Researcher: The target is a bacterial DUF7508 domain-containing protein: MSIRLDKEWSPLSDSERLPAQLGVFELGDHRGQILQVGYAGGRSQFGLRGAVAEAAQGLAAADRFRVEVTTAYLTRYRELLMAYVEDHGALPPANAPEPSLGRLTRG

The starting antibody Fv is: VH: QVQLVQSGAEVKKPGASVKVSCKAFGYTSDDYVIHWVRQAPGQGLEWVGWIAQVLGMTRYAQKFQGRVTMTRDTSISTAYMELSRLRSDDTAVYYCARVEVIGLSPILLYWGQGTMVTVSS VL: DIQMTQSPSSVSASVGDRVTIACQASQSIGTRLNWYQQRPGKAPQLLIYKASSLASGVPSRFSGSGSGTDFTLTINSLQPEDFATYYCQQDYTGSRTFGGGTKLEIK

Folding the sequences together gives this model.
């Protein structure tokens, strides 16, 4: 069984139709390459709809998304990260940590 | 300044094992991937494998499968590479390098200074 | 695994010359190709990433081009500090395969 999120991509313009439910998401570029793995937890305003919109706002290359509705979102989030790292030997570009000396803080 | 500092040179006999450390400075998160790359004297760069520090995942080049083990201790921001059943052709400088994202590309940007491992009878 | 073939294995040139180094991948890697410079006794240093983007602090006399399987590093007007070994490296997979290197020597 695959731990990957093997679903068709949806264009970002469809994200406003997402349910306000818990789950995990992936953002992709115009070629379907994963840019970010994220989740909407119990404290997320508007669930997946809000989480995807917020993540895409900060990521100009984002073009499409896919999601999985689940209450096990932390486990699934970790699994999606693991699948990406297994494939690439790196975290997704938007998940990679910044060096402390060059870090820009967000207010 | 981001910095990777490796353990000192080692001299080993064939059949022994060696464990090289790589300590990271200047990072705010331990959630990164360290790659190991070696270079025999006068030869090119050869990828050995990687370890994801927080996730604990590893992947090794087929050539080293069964002889290399990569581990880490995230409490001290340190990655380790252990190579067993050493042969004379394992004599090389062993580098660690951390993946950094530049322009959405996962680049081996910062490298340790290298650790010379000499295997001689 | 993706094999990276680099040529020539060495080149002898004078200060002021233009040098071109080739790198070929065994399959298409898009623009997922990086170039490193290594001086004797030192760790490799990033020169070019994503086939053609100069790393921070790299002089404009260095340029990279190519996509798919064929890539080129060009050094215009060689300087004394450019005599080093150059490696291409793919990041299309997590395996990070390197070319065999090109040693650039002073004539």
């Amino acid at each position: 069984m695959s731990i990957r999120l093997d679903k068709e991509w949806s264009p970002l313009s469809d994200s406003e139709r997402l349910p306000a439910q818990l789950g995990v998401f992936e953002l992709g570029d115009h070629r379907g390459q994963i840019l970010q793995v994220g989740y909407a937890g119990g404290r997320s305003q508007f669930g997946l709809r809000g989480a995807v919109a917020e993540a895409a706002q900060g990521l100009a290359a984002a073009d499409r998304f896919r999601v999985e509705v689940t209450t096990a979102y932390l486990t699934r989030y970790r699994e999606l990260l693991m699948a990406y790292v297994e494939d690439h030997g790196a975290l997704p570009p938007a998940n990679a940590p910044e060096p402390s000396l060059g870090r820009l803080t967000r207010g | 300044q981001v910095q990777l500092v490796q353990s000192g040179a080692e001299v080993k006999k064939p059949g022994a094992s060696v464990k090289v450390s790589c300590k990271a400075f200047g990072y705010t998160s331990d959630d990164y991937v360290i790659h190991w790359v070696r270079q025999a004297p006068g030869q090119g760069l050869e990828w050995v494998g990687w370890i994801a520090q927080v996730l604990g995942m590893t992947r090794y080049a087929q050539k080293f499968q069964g002889r290399v083990t990569m581990t880490r201790d995230t409490s001290i921001s340190t990655a380790y590479m252990e190579l067993s059943r050493l042969r004379s052709d394992d004599t090389a400088v062993y580098y660690c390098a951390r993946v950094e994202v530049i322009g959405l590309s996962p680049i081996l940007l910062y490298w340790g200074q290298g650790t010379m491992v000499t295997v001689s009878s | 695994d993706i094999q990276m073939t680099q040529s020539p294995s060495s080149v002898s040139a004078s200060v002021g010359d233009r040098v071109t180094i080739a790198c070929q991948a065994s399959q298409s890697i898009g623009t997922r190709l990086n170039w490193y410079q290594q001086r004797p006794g030192k760790a490799p240093q990033l020169l070019i990433y994503k086939a053609s983007s100069l790393a921070s602090g790299v002089p404009s006399r260095f340029s990279g081009s190519g996509s798919g399987t064929d890539f080129t590093l060009t050094i215009n007007s060689l300087q004394p500090e450019d005599f080093a070994t150059y490696y291409c490296q793919q990041d299309y997979t997590g395996s990070r395969t390197f070319g065999g290197g090109t040693k650039l020597e002073i004539k």

Modeller: All structures and binding effects here are computed predictions, not measurements.

Researcher: Numbering runs sequentially along each chain, with H: and L: marking the antibody's heavy and light chains and target residues unprefixed. The first variant has tryptophan in place of H:Met57, glutamine in place of H:Val101 and leucine in place of L:Arg96. The methionine lies against Met82, Val85 and Glu86, the valine meets Pro93 and Ala96, and the arginine grazes His88 through Ala90. Would you expect these swaps to help engagement?

Modeller: No, predicted engagement seems unaffected, so the starting design remains the incumbent. The tryptophan hydrogen-bonds to Glu86, and the glutamine to Tyr84 and the Leu91 backbone. Lost packing on Val85 may offset those gains.

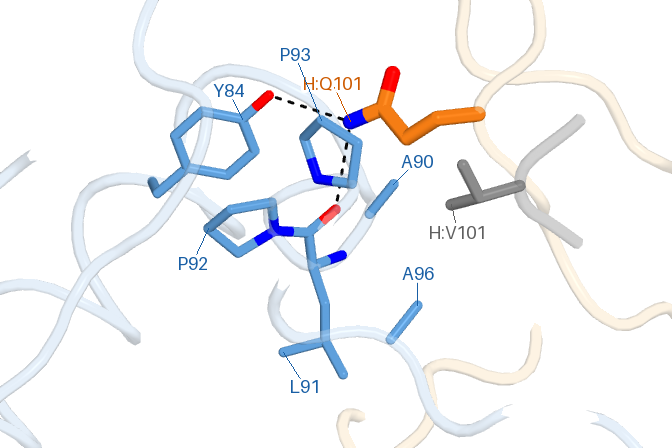
Glutamine (orange) in place of H:Val101 (gray), with the target's Tyr84, Leu91 and Pro93 in blue. Each close-up shows one of several predicted models, with close polar atoms joined by dashes; the text goes by what most predictions agree on, which may be fewer bonds.

Researcher: Take lysine in place of H:Asp31, isoleucine in place of H:Val33 and methionine in place of H:Arg98. The aspartate touches Leu91, the valine covers Gly89 and Ala90, and the arginine brushes Pro97. Tell me whether these affect binding.

Modeller: They seem to: predicted binding weakens sharply, with no reliable pose. Isoleucine might crowd the Gly89 loop, but no swap is isolated.

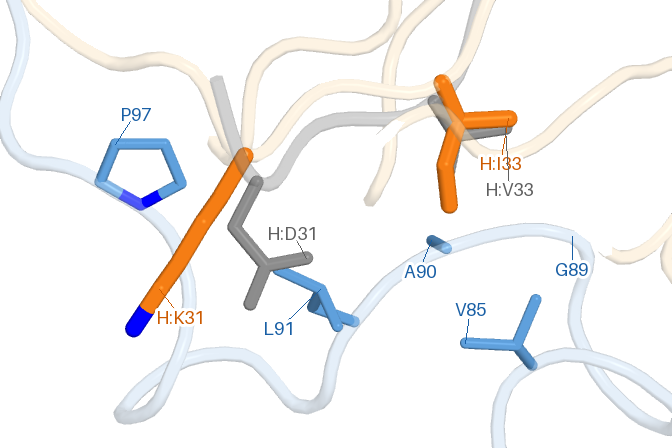
Isoleucine in place of H:Val33 and lysine in place of H:Asp31, with Gly89, Ala90 and Leu91.

Researcher: Do alanine in place of H:Val33, on that loop, and serine in place of L:Thr93, which skims Asp87 and His88, favour binding or disfavour it?

Modeller: They strongly disfavour it in the prediction, and no convincing complex forms. Both variants altering H:Val33 fare badly, hinting that its size matters, though each carries other swaps.

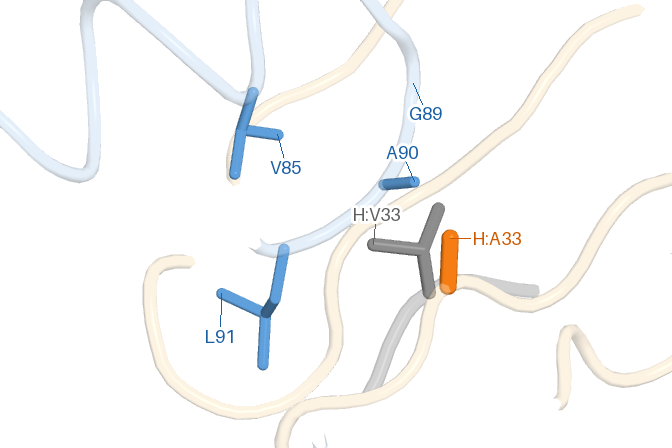
Alanine in place of H:Val33, overlaid on the earlier pose, with Gly89 and Ala90.

Researcher: Consider asparagine in place of H:Asp31, against Leu91, and phenylalanine in place of H:Leu108, which has no lasting target contact. Is this a gain-of-affinity pair?

Modeller: No, computed affinity is about unchanged, and the incumbent stays. Asparagine, shaped like aspartate, keeps the Leu91 contact, suggesting the charge is dispensable. The phenylalanine finds no steady partner.

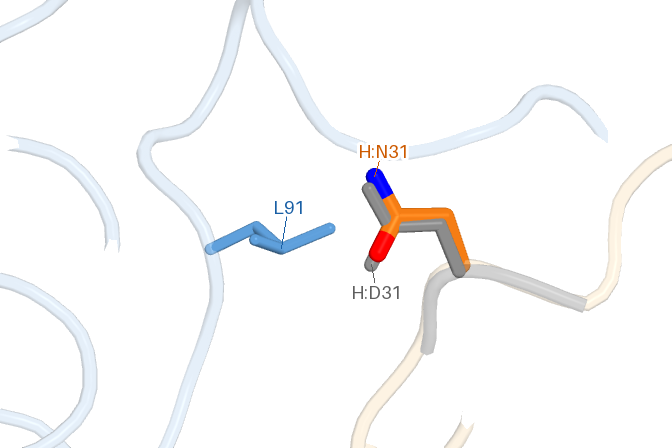
Asparagine in place of H:Asp31, with Leu91.

Researcher: Now take glycine in place of both H:Ser29 and H:Leu55, and leucine in place of H:Val101. The serine touches Pro97, H:Leu55 rests on helix residues Arg78, Met82 and Val85, and the valine meets Pro93 and Ala96. Is this variant a stronger binder?

Modeller: No, it is predicted to be far weaker and cannot be placed reliably. Glycine removes the side chain covering the helix and may loosen both antibody loops.

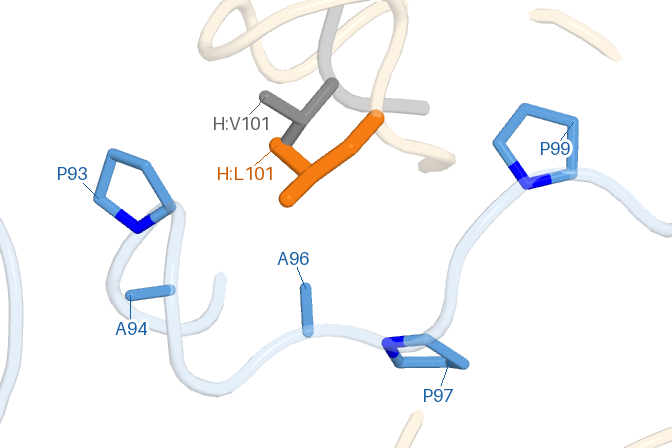
Leucine in place of H:Val101, with Pro93, Ala96 and Pro97.

Researcher: Would you expect serine in place of H:Asp31, on Leu91, and valine in place of H:Leu55, on the helix, to help engagement?

Modeller: No, they are expected to hinder it. Serine trades Leu91 for Pro97, while valine keeps Met82 and Val85 but loses Arg78. The shorter side chains may lack the necessary reach.

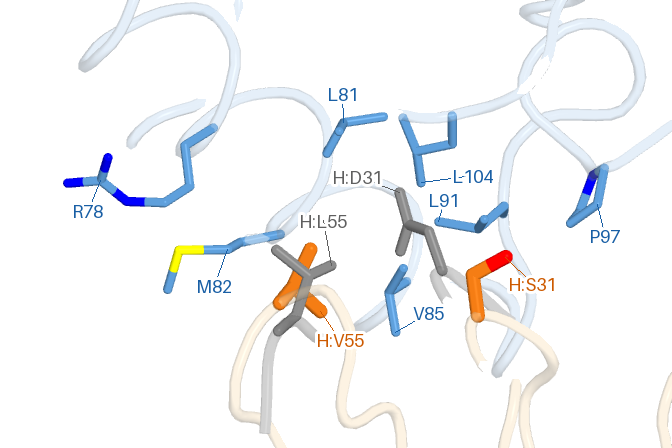
Valine in place of H:Leu55 and serine in place of H:Asp31, with Arg78, Met82, Val85, Leu91 and Pro97.

Researcher: Tell me whether arginine in place of H:Ser29, beside Pro97, and tyrosine in place of H:Asp31, beside Leu91, affect binding.

Modeller: They seem to: modelled binding weakens greatly. The antibody shifts, and neither new residue holds a contact. This loop may have too little room for such bulk.

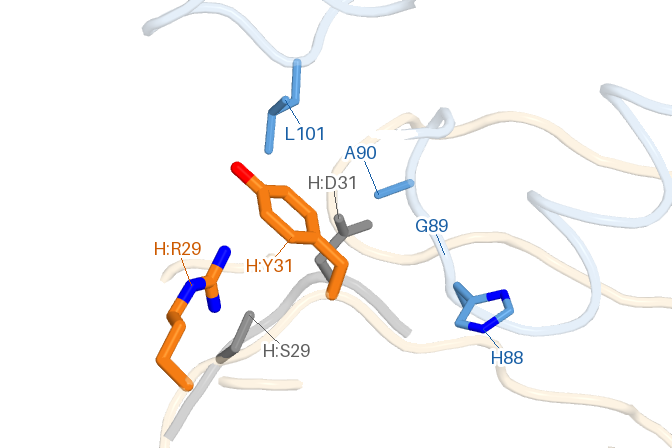
Tyrosine in place of H:Asp31 and arginine in place of H:Ser29, with His88 through Ala90 and the old binder overlaid on the new pose.

Researcher: H:His35 hydrogen-bonds to the Gly89 backbone, and L:Gly94 grazes Asp87 through Gly89. Do threonine in place of H:His35 and lysine in place of L:Gly94 favour binding or disfavour it?

Modeller: They heavily disfavour predicted binding, leaving the pose uncertain. Threonine is probably too short for that bond, and lysine may crowd the helix end.

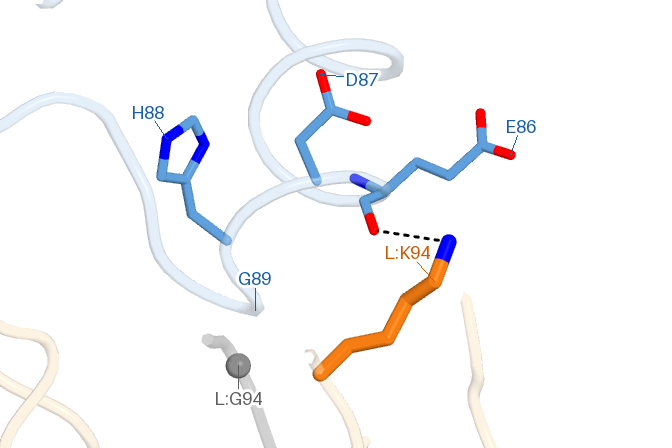
Lysine in place of L:Gly94, with Glu86 through Gly89.

Researcher: Consider aspartate in place of H:Ser29, tyrosine in place of H:Leu55 and valine in place of H:Arg98. The leucine covers the helix, and the other two sit by Pro97. Is this a gain-of-affinity combination?

Modeller: No, predicted affinity falls steeply, without a dependable pose to explain why. Every variant so far replacing H:Ser29 or H:Leu55 loses ground, though neither changes alone.

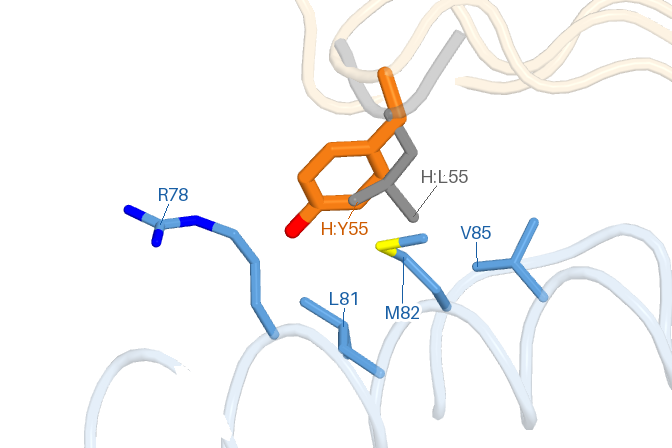
Tyrosine in place of H:Leu55, with Arg78, Leu81, Met82 and Val85.

Researcher: Take serine in place of H:Arg59, threonine in place of H:Val101 and serine in place of L:Gly94. The arginine brushes Glu86, the valine meets Pro93 and Ala96, and the glycine skims the helix end. Is this variant a stronger binder?

Modeller: Yes, it is predicted to be stronger and becomes the incumbent. L:Ser94 hydrogen-bonds to the backbones of Glu86 and Asp87 and rests against His88, whose backbone now bonds to L:Arg96. H:Thr101 keeps Pro93, while H:Ser59 makes no steady contact. A helix end exposes carbonyls, which plausibly suits a small donor like serine, but the swaps share the credit.

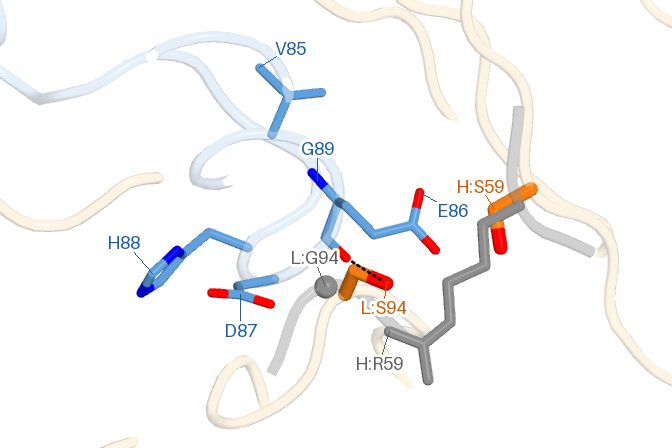
Serine in place of both L:Gly94 and H:Arg59, with Glu86, Asp87 and His88.

Researcher: Would you expect alanine in place of L:Ser94 and leucine in place of L:Arg96, the residues bonding to that helix end, to help engagement?

Modeller: No, they are predicted to hinder it severely. Alanine still touches His88, but those hydrogen bonds vanish and the pose moves. The same leucine is tolerated in the first variant, so the cost may lie in losing the newly formed bonds.

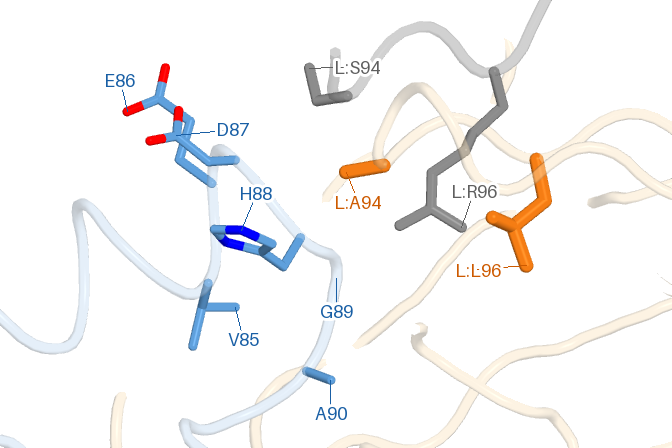
Alanine in place of L:Ser94 and leucine in place of L:Arg96, with Glu86, Asp87 and His88.

Researcher: H:Ile102 has no steady contact, and H:Pro106 touches Ala90. Tell me whether valine in place of H:Ile102 and leucine in place of H:Pro106 affect binding.

Modeller: They seem to: predicted binding improves, and both carry forward. Leucine spans Tyr84, Ala90 and Pro93, and H:Val99 now meets Ala90. H:Val102 finds no partner here, so better coverage of this nonpolar patch is the likelier explanation, though it is not isolated.

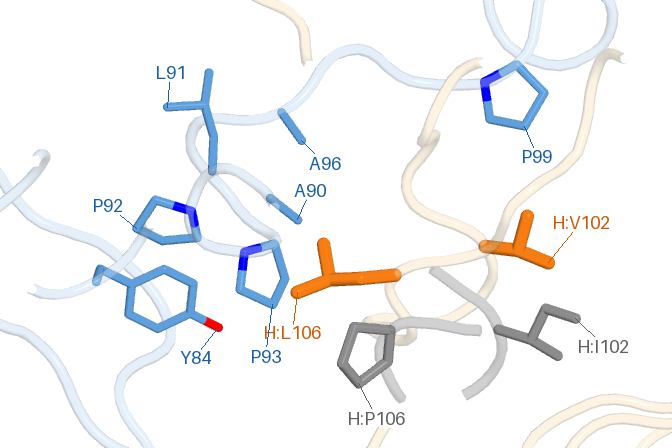
Leucine in place of H:Pro106 and valine in place of H:Ile102, with Tyr84, Ala90, Pro93 and Pro99.

Researcher: Consider asparagine in place of H:Trp50, isoleucine in place of H:Val99 and tyrosine in place of H:Thr101. The tryptophan covers Val85, Glu86 and Gly89, the valine meets Ala90, and the threonine now bonds to the Pro93 backbone. Do these favour binding or disfavour it?

Modeller: They strongly disfavour modelled binding, and no trustworthy pose emerges. Losing the broad indole surface or crowding the target loop could each be responsible.

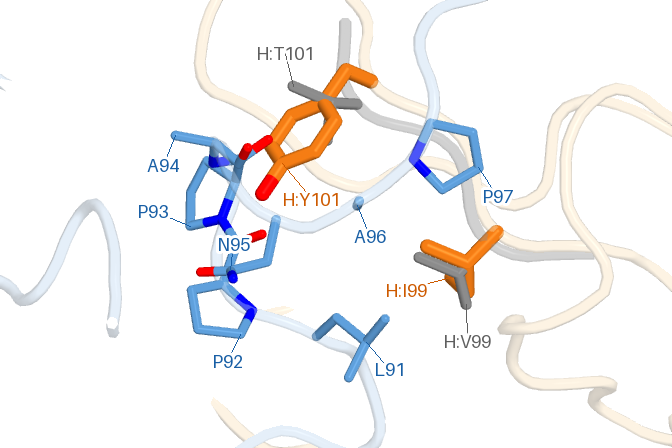
Tyrosine in place of H:Thr101 and isoleucine in place of H:Val99, overlaid on the earlier pose, with Leu91 through Pro97.

Researcher: Take aspartate in place of H:Glu100, valine in place of H:Thr101 and serine in place of L:Arg32. The glutamate grazes Pro97 and Glu98, the threonine bonds to Pro93, and the arginine brushes Gln33 and His88. Is this a gain-of-affinity set?

Modeller: No, it reduces computed affinity, despite new backbone bonds to Glu98 and Ser100 elsewhere. Aspartate only skims Pro99, and serine holds no contact. Valine touches Pro93 without the hydrogen bond, suggesting that threonine's hydroxyl is useful.

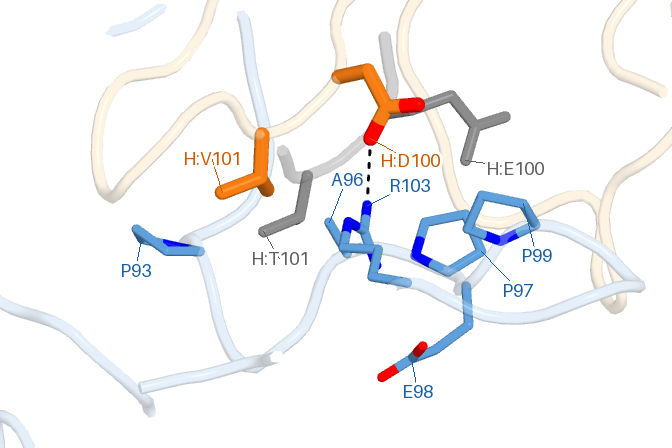
Valine in place of H:Thr101 and aspartate in place of H:Glu100, with Pro93 and Pro97 through Pro99.

Researcher: Neither H:Gln53 nor H:Ser59 steadily touches the target. Is the variant with methionine in place of H:Gln53 and arginine in place of H:Ser59 a stronger binder?

Modeller: Yes, it is predicted to be stronger and takes over as incumbent. Methionine has no steady contact and the restored arginine only brushes Glu86, so their contacts do not explain the gain. Elsewhere, H:Tyr32, H:Arg98 and H:Glu100 settle against Pro97, possibly an indirect benefit.

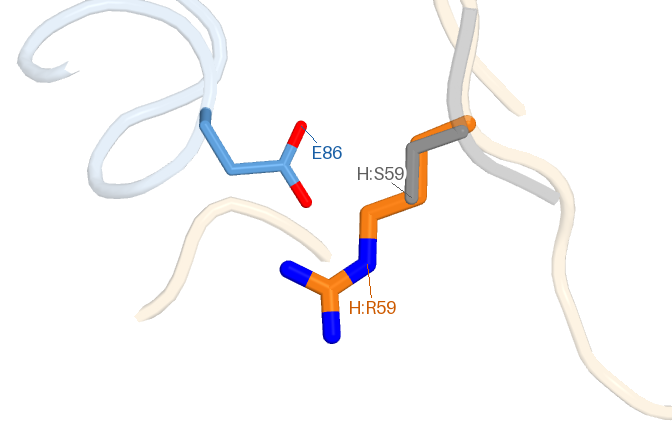
Arginine in place of H:Ser59, with Glu86.

Researcher: H:Leu106 spans Tyr84, Ala90 and Pro93, and L:Arg32 grazes Gln33. Would you expect aspartate in place of H:Leu106 and proline in place of L:Arg32 to help engagement?

Modeller: No, they are expected to hinder it greatly. Aspartate bonds to Tyr84 and keeps Ala90 but loses Pro93, the pose shifts, and the new Pro97 contacts disappear. Burying a charge here is probably costly, and proline may distort its own loop.

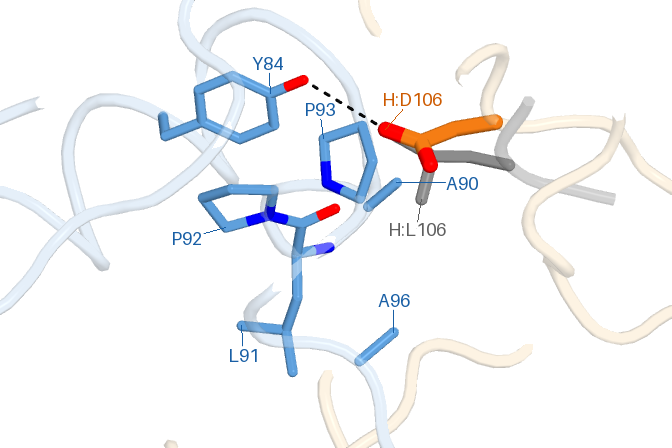
Aspartate in place of H:Leu106, with Tyr84, Ala90 and Pro93.

Researcher: Consider asparagine in place of H:Asp31, on Leu91, leucine in place of H:Val99, on Ala90, and phenylalanine in place of H:Leu106, on the nonpolar patch. Tell me whether these affect binding.

Modeller: They seem to: predicted binding weakens sharply. The Leu91 and Ala90 contacts persist, but the antibody moves, phenylalanine misses Pro93, and H:Thr101 loses its bond there. Since the asparagine is tolerated earlier, crowding by the two larger residues seems likelier.

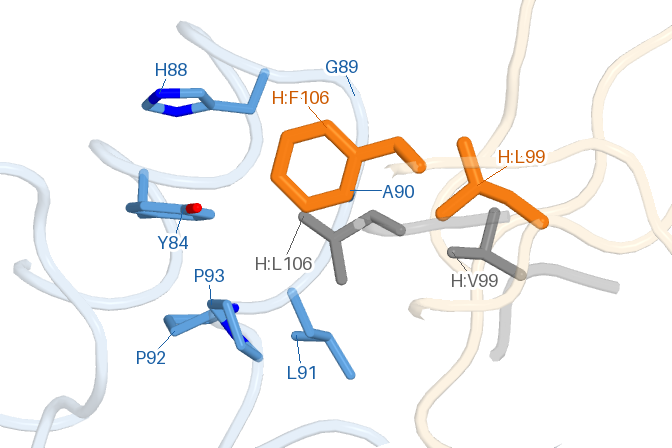
Phenylalanine in place of H:Leu106 and leucine in place of H:Val99, with Tyr84, Ala90 and Pro93.

Researcher: H:Leu104 rests on Pro93, and H:Tyr110 skims Pro99 and Ser100. Do methionine in place of H:Leu104 and tryptophan in place of H:Tyr110 favour binding or disfavour it?

Modeller: They disfavour it in the prediction. Methionine keeps Pro93 and adds Leu59, while tryptophan only grazes Pro99. H:Thr101 loses a backbone bond with Pro97, which may outweigh the extra contact.

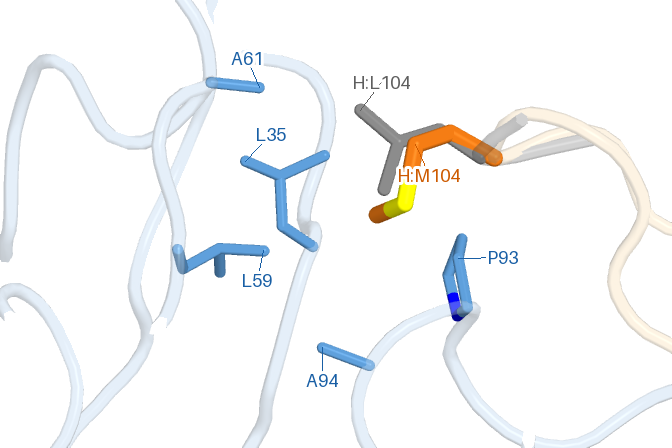
Methionine in place of H:Leu104, with Leu59 and Pro93.

Researcher: Which design comes out best overall?

Modeller: The incumbent, which differs from the start by H:Met53, H:Thr101, H:Val102, H:Leu106 and L:Ser94. Its interface is confidently modelled, and its predicted binding is far better than the starting design's: VH: QVQLVQSGAEVKKPGASVKVSCKAFGYTSDDYVIHWVRQAPGQGLEWVGWIAMVLGMTRYAQKFQGRVTMTRDTSISTAYMELSRLRSDDTAVYYCARVETVGLSLILLYWGQGTMVTVSS VL: DIQMTQSPSSVSASVGDRVTIACQASQSIGTRLNWYQQRPGKAPQLLIYKASSLASGVPSRFSGSGSGTDFTLTINSLQPEDFATYYCQQDYTSSRTFGGGTKLEIK

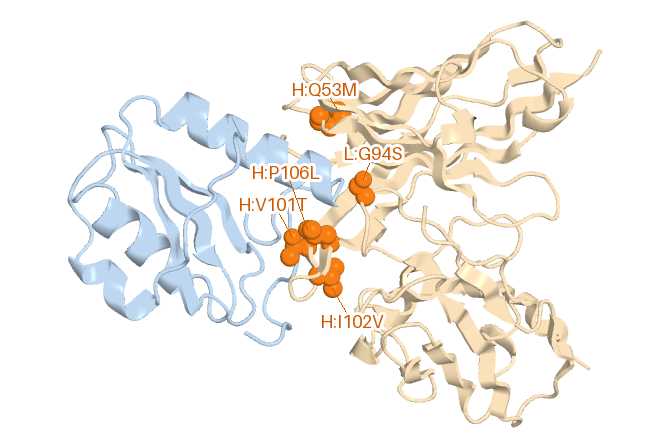
The whole final complex, with the target pale blue, the binder pale orange and the changed side chains as orange spheres.

Researcher: What does this target want from a binder?

Modeller: The predictions favour closely fitted nonpolar side chains, supported by hydrogen bonds to exposed backbone. H:Trp50, H:Leu55 and H:Met57 cover the helix around Met82 and Val85. At its end, small, polar L:Ser94 meets His88, although its hydrogen bonds do not persist in the final model, and H:His35 bonds to Gly89. Compact valines at H:33 and H:99 suit Ala90, an aspartate-sized residue at H:31 suits Leu91, and leucine at H:106 bridges Tyr84, Ala90 and Pro93. Along the proline-rich loop, H:Thr101 and H:Glu100 combine packing with backbone hydrogen bonds.

Because the swaps come in groups, the warnings are inferences. The predictions argue against extra bulk facing Gly89 through Pro93, a charge at H:106, smaller side chains at H:50 or H:55, and removing the hydrogen-bond donors around the helix end.